# Side-chain swaps in a minibinder against a Knr4/Smi1-like protein

The target is a Knr4/Smi1-like domain-containing protein from Eubacteriales.

Target sequence: MNILKELAKKANRKETIKTVLETTTYFFYWNSPVSIKELETFEFLHDCSLPDIYKEFLLISNGAIIFKSEHEDDGYKLLGLREIEETTQELKESGYDIPERCYCFLECLFSDDILLFDLRKKGCYSIIDGEVGYPAPEWESIRFKLNDFFIKLCQCNGAMFWRW

Starting binder sequence: MLAKLKRAKIIERNGRLALIAEQDNGDVYISPLENVEEGLALVKEVKEGKDPDELPELVKLQTEEDKKRARKILDKGENAIVKIN

Folding the sequences together gives this model.
Amino acid sequence: MNILKELAKKANRKETIKTVLETTTYFFYWNSPVSIKELETFEFLHDCSLPDIYKEFLLISNGAIIFKSEHEDDGYKLLGLREIEETTQELKESGYDIPERCYCFLECLFSDDILLFDLRKKGCYSIIDGEVGYPAPEWESIRFKLNDFFIKLCQCNGAMFWRW
Amino acid sequence: MLAKLKRAKIIERNGRLALIAEQDNGDVYISPLENVEEGLALVKEVKEGKDPDELPELVKLQTEEDKKRARKILDKGENAIVKIN
């Protein structure tokens, strides 16, 4: 089961999520889907394969904002297809030595931190923890595949658990 | 339509097949394909005067980075299954 697809099917606006310590209202904002042709074009031009879980998500919602609280600059932006290319290029131009076939897919709204797909190995991927303040070659892979990552993110009510 | 087809190729790349077409005004279009026959049919329509903006099978590339990637593929030729003038 693709957790991102299940989340996107529930609502286009907001959900109430309870935490261990308190009830916190989180907002989720979804977009219109990307077309199959746009996805295939991206993968052809970049000679890469986006993670299947993320492609299934893009076909439901071309990016999203998730776990946004009402009164703070918090939450995450899941990048739509065009933003994946544009944001990664902007990071390279600002001085990050990001390898080819590595693409930003998630931005933290409360910091400059990002997550990237590492698509350099055919038939697999990993997730790179793009911690602001460190050079890109020092960024480490996290131990989660994408679906387990988002399951854990939901279990942690949007907390940055991979930094714990 | 004043723009004319400058060049087109049907290209196979790591098991993926696509038509890439460049107009003489610099516009670039791509169509992922199931087979070569689909690509040949699309080119025929464009050569017969159909506006490529009106063909739903064609994706018009929007950014200069995407156009640059496509032109580099067109310039190579080593991956072309069919070259179309």

All structures and binding effects here are model predictions, and experiments might show something different.

## A18->V and S31->A

Binder A18 rests against target F44, while binder S31 makes no lasting contact. Predicted binding is plainly weakened relative to the starting design, which remains the running best. V18 still meets F44, but binder I30 loses it, so the branched valine may crowd its neighbours.

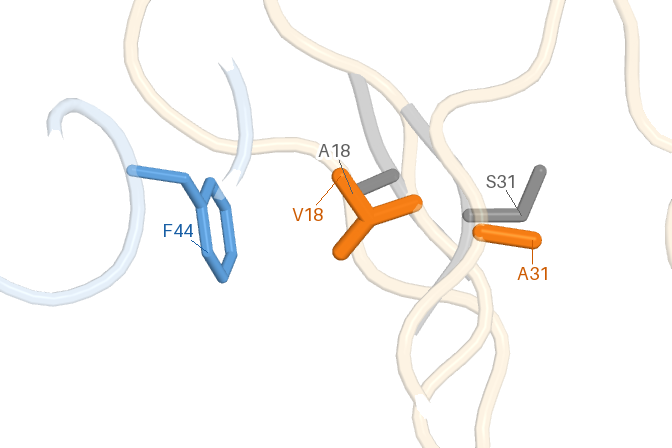
A18->V and S31->A near target F44, with old side chains in gray, new ones in orange and target residues in blue. The close-ups each come from a single predicted structure, whose polar contacts are dashed; some don't hold up in repeat predictions, and the text doesn't count them.

## P32->G and A70->P

Binder P32 lies against target E40, and binder A70 grazes target L45. When both swaps are introduced, the modelled complex is far weaker, with no reliable binding geometry. Either could be responsible: glycine removes a contact surface and loosens a strand, while proline tends to break a helix.

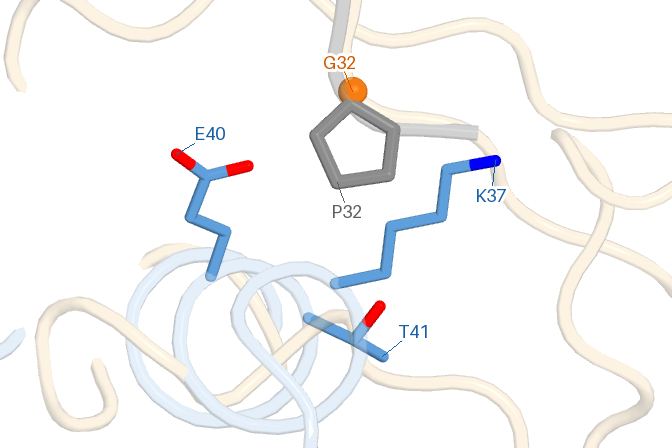
P32->G, laid onto the earlier design's pose, with target K37, E40 and T41.

## E57->D and R69->E

Binder E57 brushes target K37, and binder R69 lies across target L45 and H46. With these swaps, the predicted association seems to hold, and the running best stays. D57 settles against K37, while E69 keeps L45 but loses H46. Position 69 apparently tolerates a charge reversal, although the closer K37 contact may offset a cost.

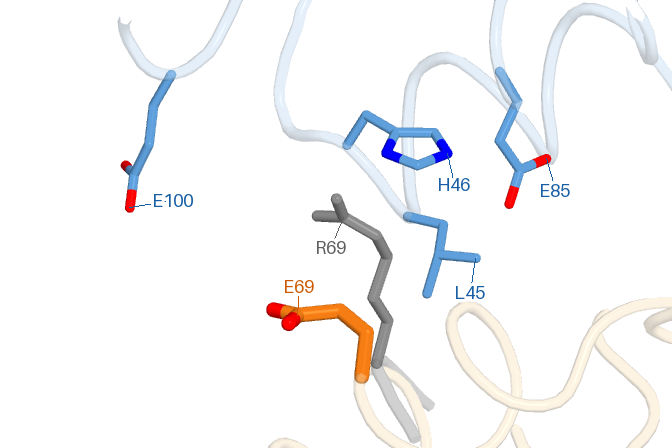
R69->E with target L45, H46, E85 and E100.

## I11->V, L61->E and R69->A

Binder I11 contacts target F44, binder L61 target L45, and binder R69 both L45 and H46. Binding is predicted to fall far below the running best. V11 keeps F44 and A69 keeps only L45, while E61 merely skims target T41 and L45. A carboxylate is a poor partner for leucine, making E61 a likely culprit, though the shorter side chains may contribute.

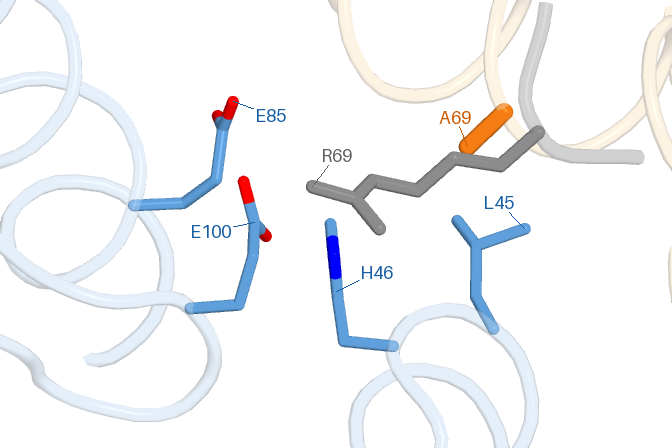
R69->A with target L45, H46, E85 and E100.

## I11->N, R13->M and E57->Q

Binder I11 and R13 both touch target F44, and R13 also meets target D47 and hydrogen-bonds to the backbone of F44 and L45. Binder E57 grazes target K37. When the three swaps are introduced, the computed complex is plainly weaker. Q57 remains marginal, N11 hardly reaches F44, and M13 keeps only its F44 contact. Thinner nonpolar cover and unreplaced hydrogen bonds may both matter.

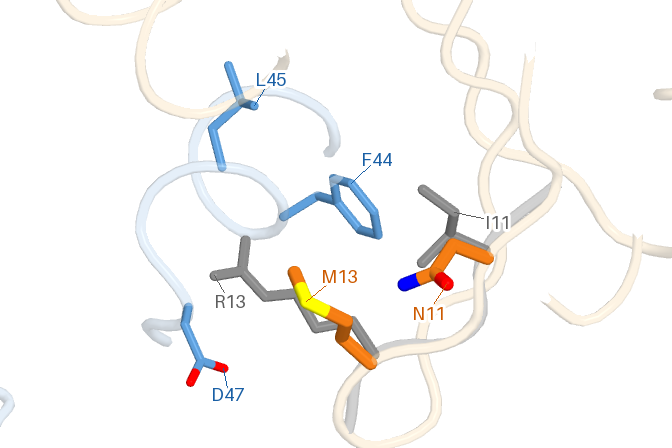
R13->M and I11->N with target F44, L45 and D47.

## I11->V and N14->Y

Binder I11 sits against target F44, and binder N14, in a loop, hydrogen-bonds to target D47. With this pair, the modelled association seems to deteriorate plainly. V11 retains F44, while Y14 leans on target D47 and K122 without the hydrogen bond. The ring's contacts may be a poor exchange for that bond, although the valine could share the blame.

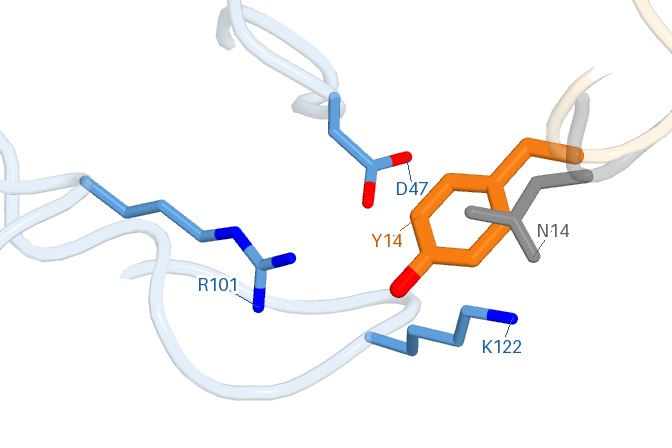
N14->Y with target D47, R101 and K122.

## N14->L, A18->L and R69->T

Binder N14 bonds to target D47, binder A18 touches target F44, and binder R69 covers target L45 and H46. Predicted binding is greatly weakened relative to the running best, and the mutant cannot be placed with confidence. Leucine cannot hydrogen-bond to aspartate and may be too large at position 18, while threonine has little reach. These effects cannot be separated.

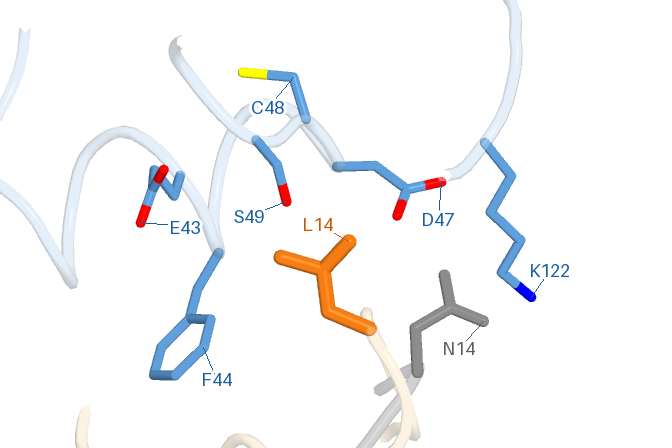
N14->L with target E43, F44, D47, C48, S49 and K122.

## R13->N, R16->W and A70->Y

Binder R13 and R16 flank target F44, with R13 bonding to the target backbone at F44 and L45, and R16 to target S49 and the C48 backbone. Binder A70 just reaches target L45. When these swaps are introduced, the predicted complex is far weaker and its arrangement uncertain. Losing the arginines' bonds while adding two bulky rings may be more than this surface accommodates.

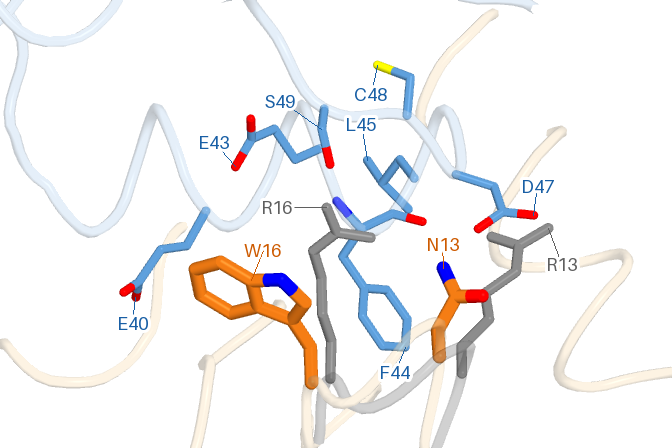
R16->W and R13->N, laid onto the earlier design's pose, with target E40, E43, F44, L45, D47, C48 and S49.

## N14->M, A18->V and L61->I

Binder N14, A18 and L61 engage target D47, F44 and L45, respectively. With these swaps, the computed association seems to deteriorate sharply. Each new residue touches the same partner, but M14 makes no hydrogen bond. Binder I11 loses F44 and binder R16 releases target C48 and S49. Binder R13 gains a salt bridge to D47, which apparently cannot make up for the disturbed fit.

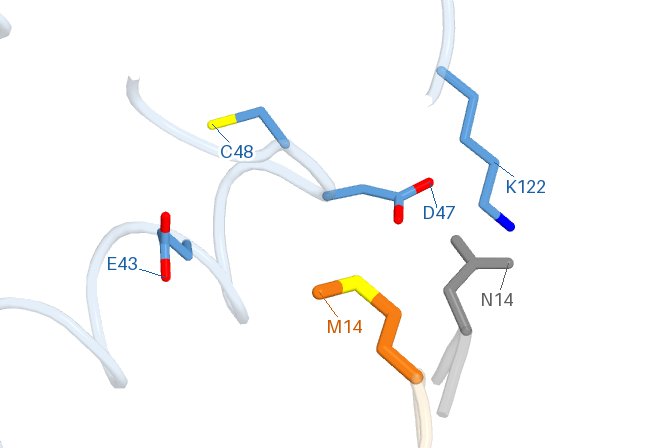
N14->M with target E43, D47, C48 and K122.

## P32->I and V82->K

Binder P32 contacts target E40, whereas binder V82 has no persistent target partner. Predicted binding is plainly improved, and this mutant becomes the running best, carrying both swaps forward. I32 keeps E40 and also reaches target F44, while K82 stays out of contact. Isoleucine suits a strand and adds nonpolar surface against the ring, so it is the likelier cause, though it is not tested alone.

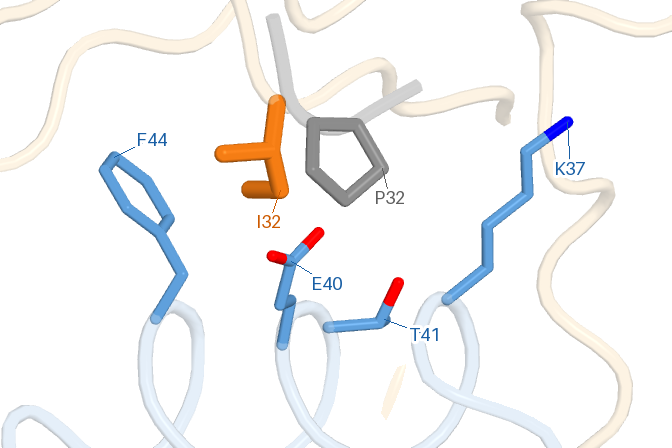
P32->I with target K37, E40, T41 and F44.

## L2->V, L40->E and D66->S

Binder L2 and L40 lie outside the interface. In the running best, binder D66 touches target L45 and forms a salt bridge with target R82, but sits near the like-charged target E85. When these swaps are introduced, the modelled complex is plainly tighter, and all three enter the new running best.

Binder V2 and E40 make no stable contact, and S66 only grazes L45 and E85. Binder T63 now meets R82 and hydrogen-bonds to E85, binder E65 escapes its own repulsion with E85, and binder R16 bonds to the target E43 backbone. Relief of acidic crowding plausibly outweighs the lost salt bridge, although the other two swaps may help indirectly.

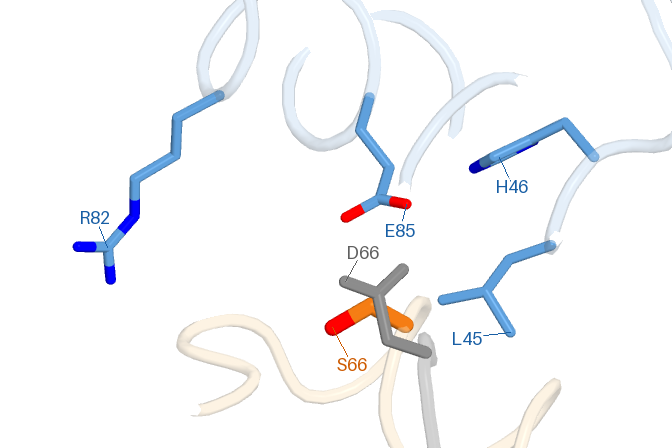
D66->S with target L45, H46, R82 and E85.

## I11->M, R16->K and A70->V

Binder I11 and R16 touch target F44, R16 also bonds to the target E43 backbone, and binder A70 skims target L45. With these swaps, the predicted association seems to deteriorate plainly. M11 and K16 keep F44, but the backbone bond disappears. V70 presses on L45 while binder L61 loses it, suggesting that the added bulk displaces an existing contact.

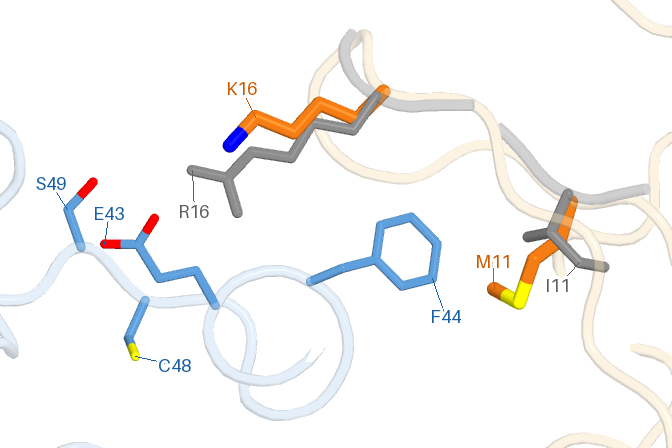
R16->K and I11->M with target E43, F44, C48 and S49.

## E57->N, T63->E and I73->A

Binder E57 brushes target K37, and binder I73 brushes target F44 and L45. Binder T63 lies against target R82 and E86 and hydrogen-bonds to target E85. Computed binding is plainly weakened relative to the running best. N57 stays marginal and A73 loses contact. E63 gains a salt bridge to R82, but gives up the E85 bond and brings negative charge close to E86. This patch again seems to disfavor an acid, though trimming I73 may also cost something.

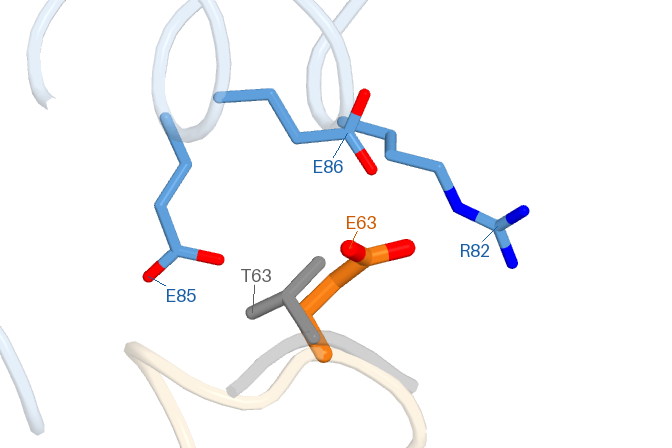
T63->E with target R82, E85 and E86.

## R16->Y, E57->N and E65->D

Binder R16 engages target F44 and the E43 backbone, binder E57 grazes target K37, and binder E65 rests on target E85 and Q89. When these swaps are introduced, the predicted complex is far weaker, with no dependable placement. Aspartate is shorter than glutamate and less favorable in a helix, which might matter at position 65, but no single cause can be assigned.

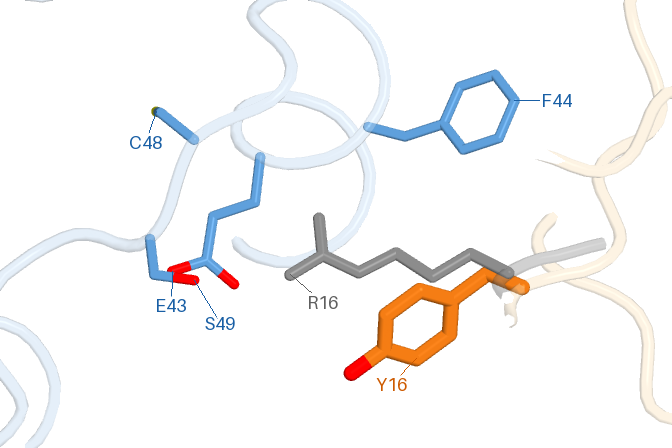
R16->Y, laid onto the earlier design's pose, with target E43, F44, C48 and S49.

## D24->E and D27->N

Neither binder D24 nor D27 has a lasting contact with the target. With these swaps, the modelled association seems to hold, and neither is carried forward. The new residues also stay clear of the target, consistent with mild changes outside the interface having little effect.

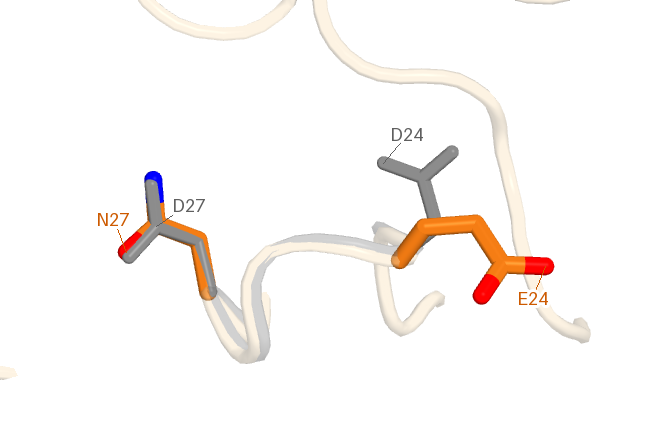
D24->E and D27->N, with no target residue near enough to be drawn.

## R13->M and P56->R

Binder R13 touches target F44 and D47 and bonds to the backbone of F44 and L45. The backbone of binder P56 hydrogen-bonds to target K37. Predicted binding drops far below the running best, and no trustworthy complex emerges. Methionine cannot make the arginine's side-chain bonds, while R56 may loosen its loop and place positive charge near K37.

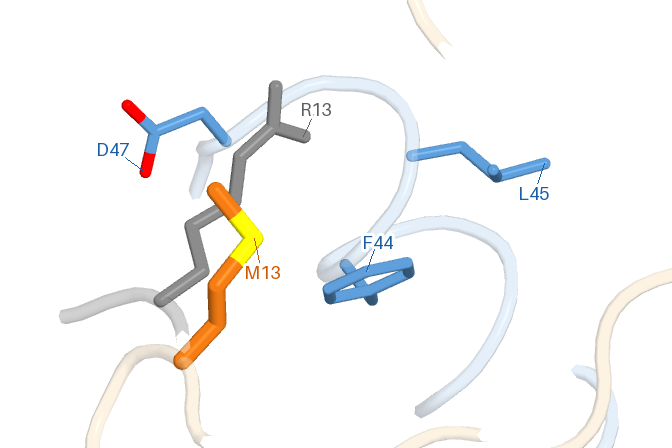
R13->M with target F44, L45 and D47.

## R13->E, R16->Y and R69->L

Binder R13 and R16 touch target F44 and bond to the nearby target backbone. Binder R69 covers target L45 and H46 and pairs with target E100, but lies near the positive target K92. When all three are replaced, the computed complex is essentially no different, and the running best stays.

E13 and Y16 keep F44 without the backbone bonds, and L69 keeps L45 and H46 while shedding both charge interactions. Binder N14 shifts its hydrogen bond from target D47 to the F44 backbone, and binder I20 joins the contacts with F44. These adjustments may compensate. None of the three arginines is therefore indispensable, and tyrosine at 16 need not by itself explain the earlier loss with R16->Y.

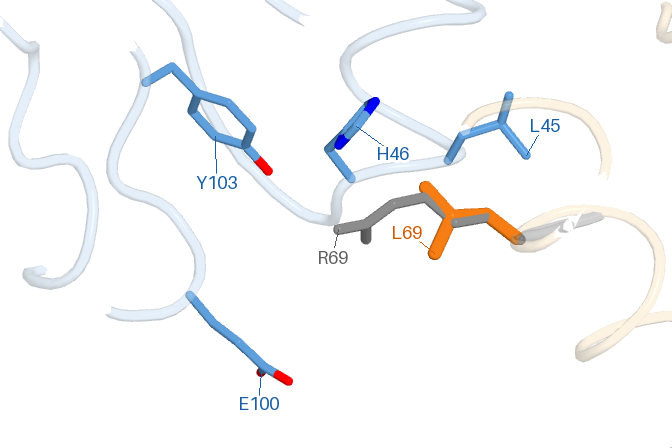
R69->L with target L45, H46, E100 and Y103.

## N14->L, L61->M and E65->H

Binder N14 bonds to target D47, binder L61 contacts target L45, and binder E65 meets target E85 and Q89. With these swaps, the predicted association seems to deteriorate severely, leaving the binding geometry unresolved. Leucine removes the polar partner at position 14, as in other mutants that fare poorly, but the altered shapes at 61 and 65 may contribute too.

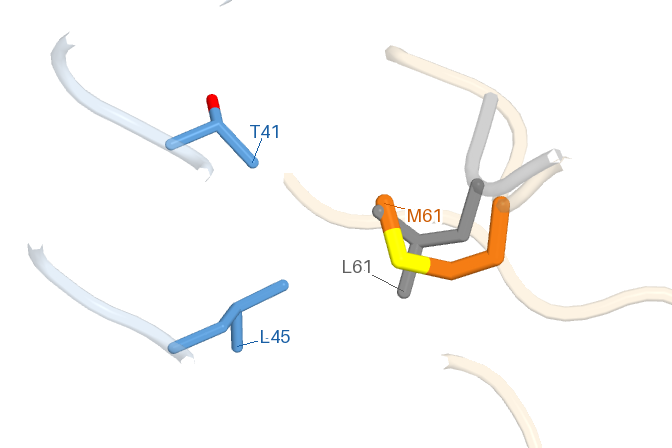
L61->M with target T41 and L45.

## The final design

The best design overall carries P32->I, V82->K, L2->V, L40->E and D66->S. It is predicted to bind far better than the start, through a confidently modelled interface.

Final binder sequence: MVAKLKRAKIIERNGRLALIAEQDNGDVYISILENVEEGEALVKEVKEGKDPDELPELVKLQTEESKKRARKILDKGENAIKKIN

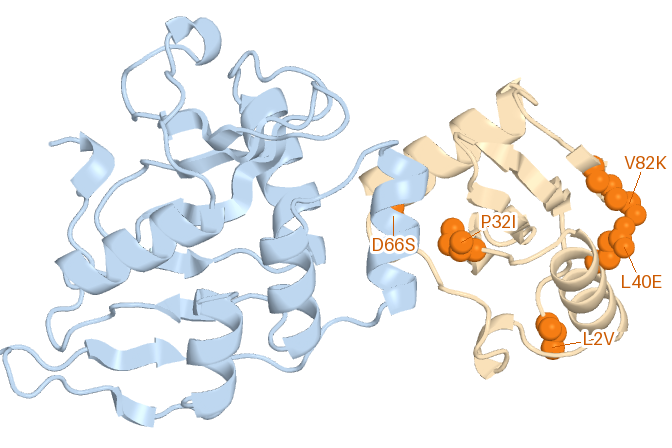
The whole final complex, with the target in pale blue, the binder in pale orange and side chains that differ from the start as orange spheres.

## What the target wants from a binder

The predictions favor close nonpolar cover of target F44 and L45, supplied by binder I11, A18, I30, I32 and L61. Isoleucine at 32 appears to extend that cover, while alanine seems the right size at 18 and 70. Every mutant that enlarges either alanine, or replaces I11 or L61, is predicted to bind less well. Because swaps always come in groups, these preferences remain inferences.

Around this core, the predictions favor a small hydrogen-bonding residue at binder position 14, where asparagine meets target D47. Binder R13 and R16 combine contact with F44 and bonds to the target backbone, and are reasonable defaults, although one combination replaces both without predicted loss. Position 69 seems to need enough length to lie along target L45 more than a particular charge. Binder P56 and V59 hold the edge at target K37 and are best retained.

Facing target R82, E85 and E86, the predictions favor small, neutral, polar residues such as binder T63 and S66, with E65 kept against target E85 and Q89. They disfavor acids at 63 and 66 even when a salt bridge to R82 forms, as well as charge at 61, glycine at 32 and proline in the helix at 70.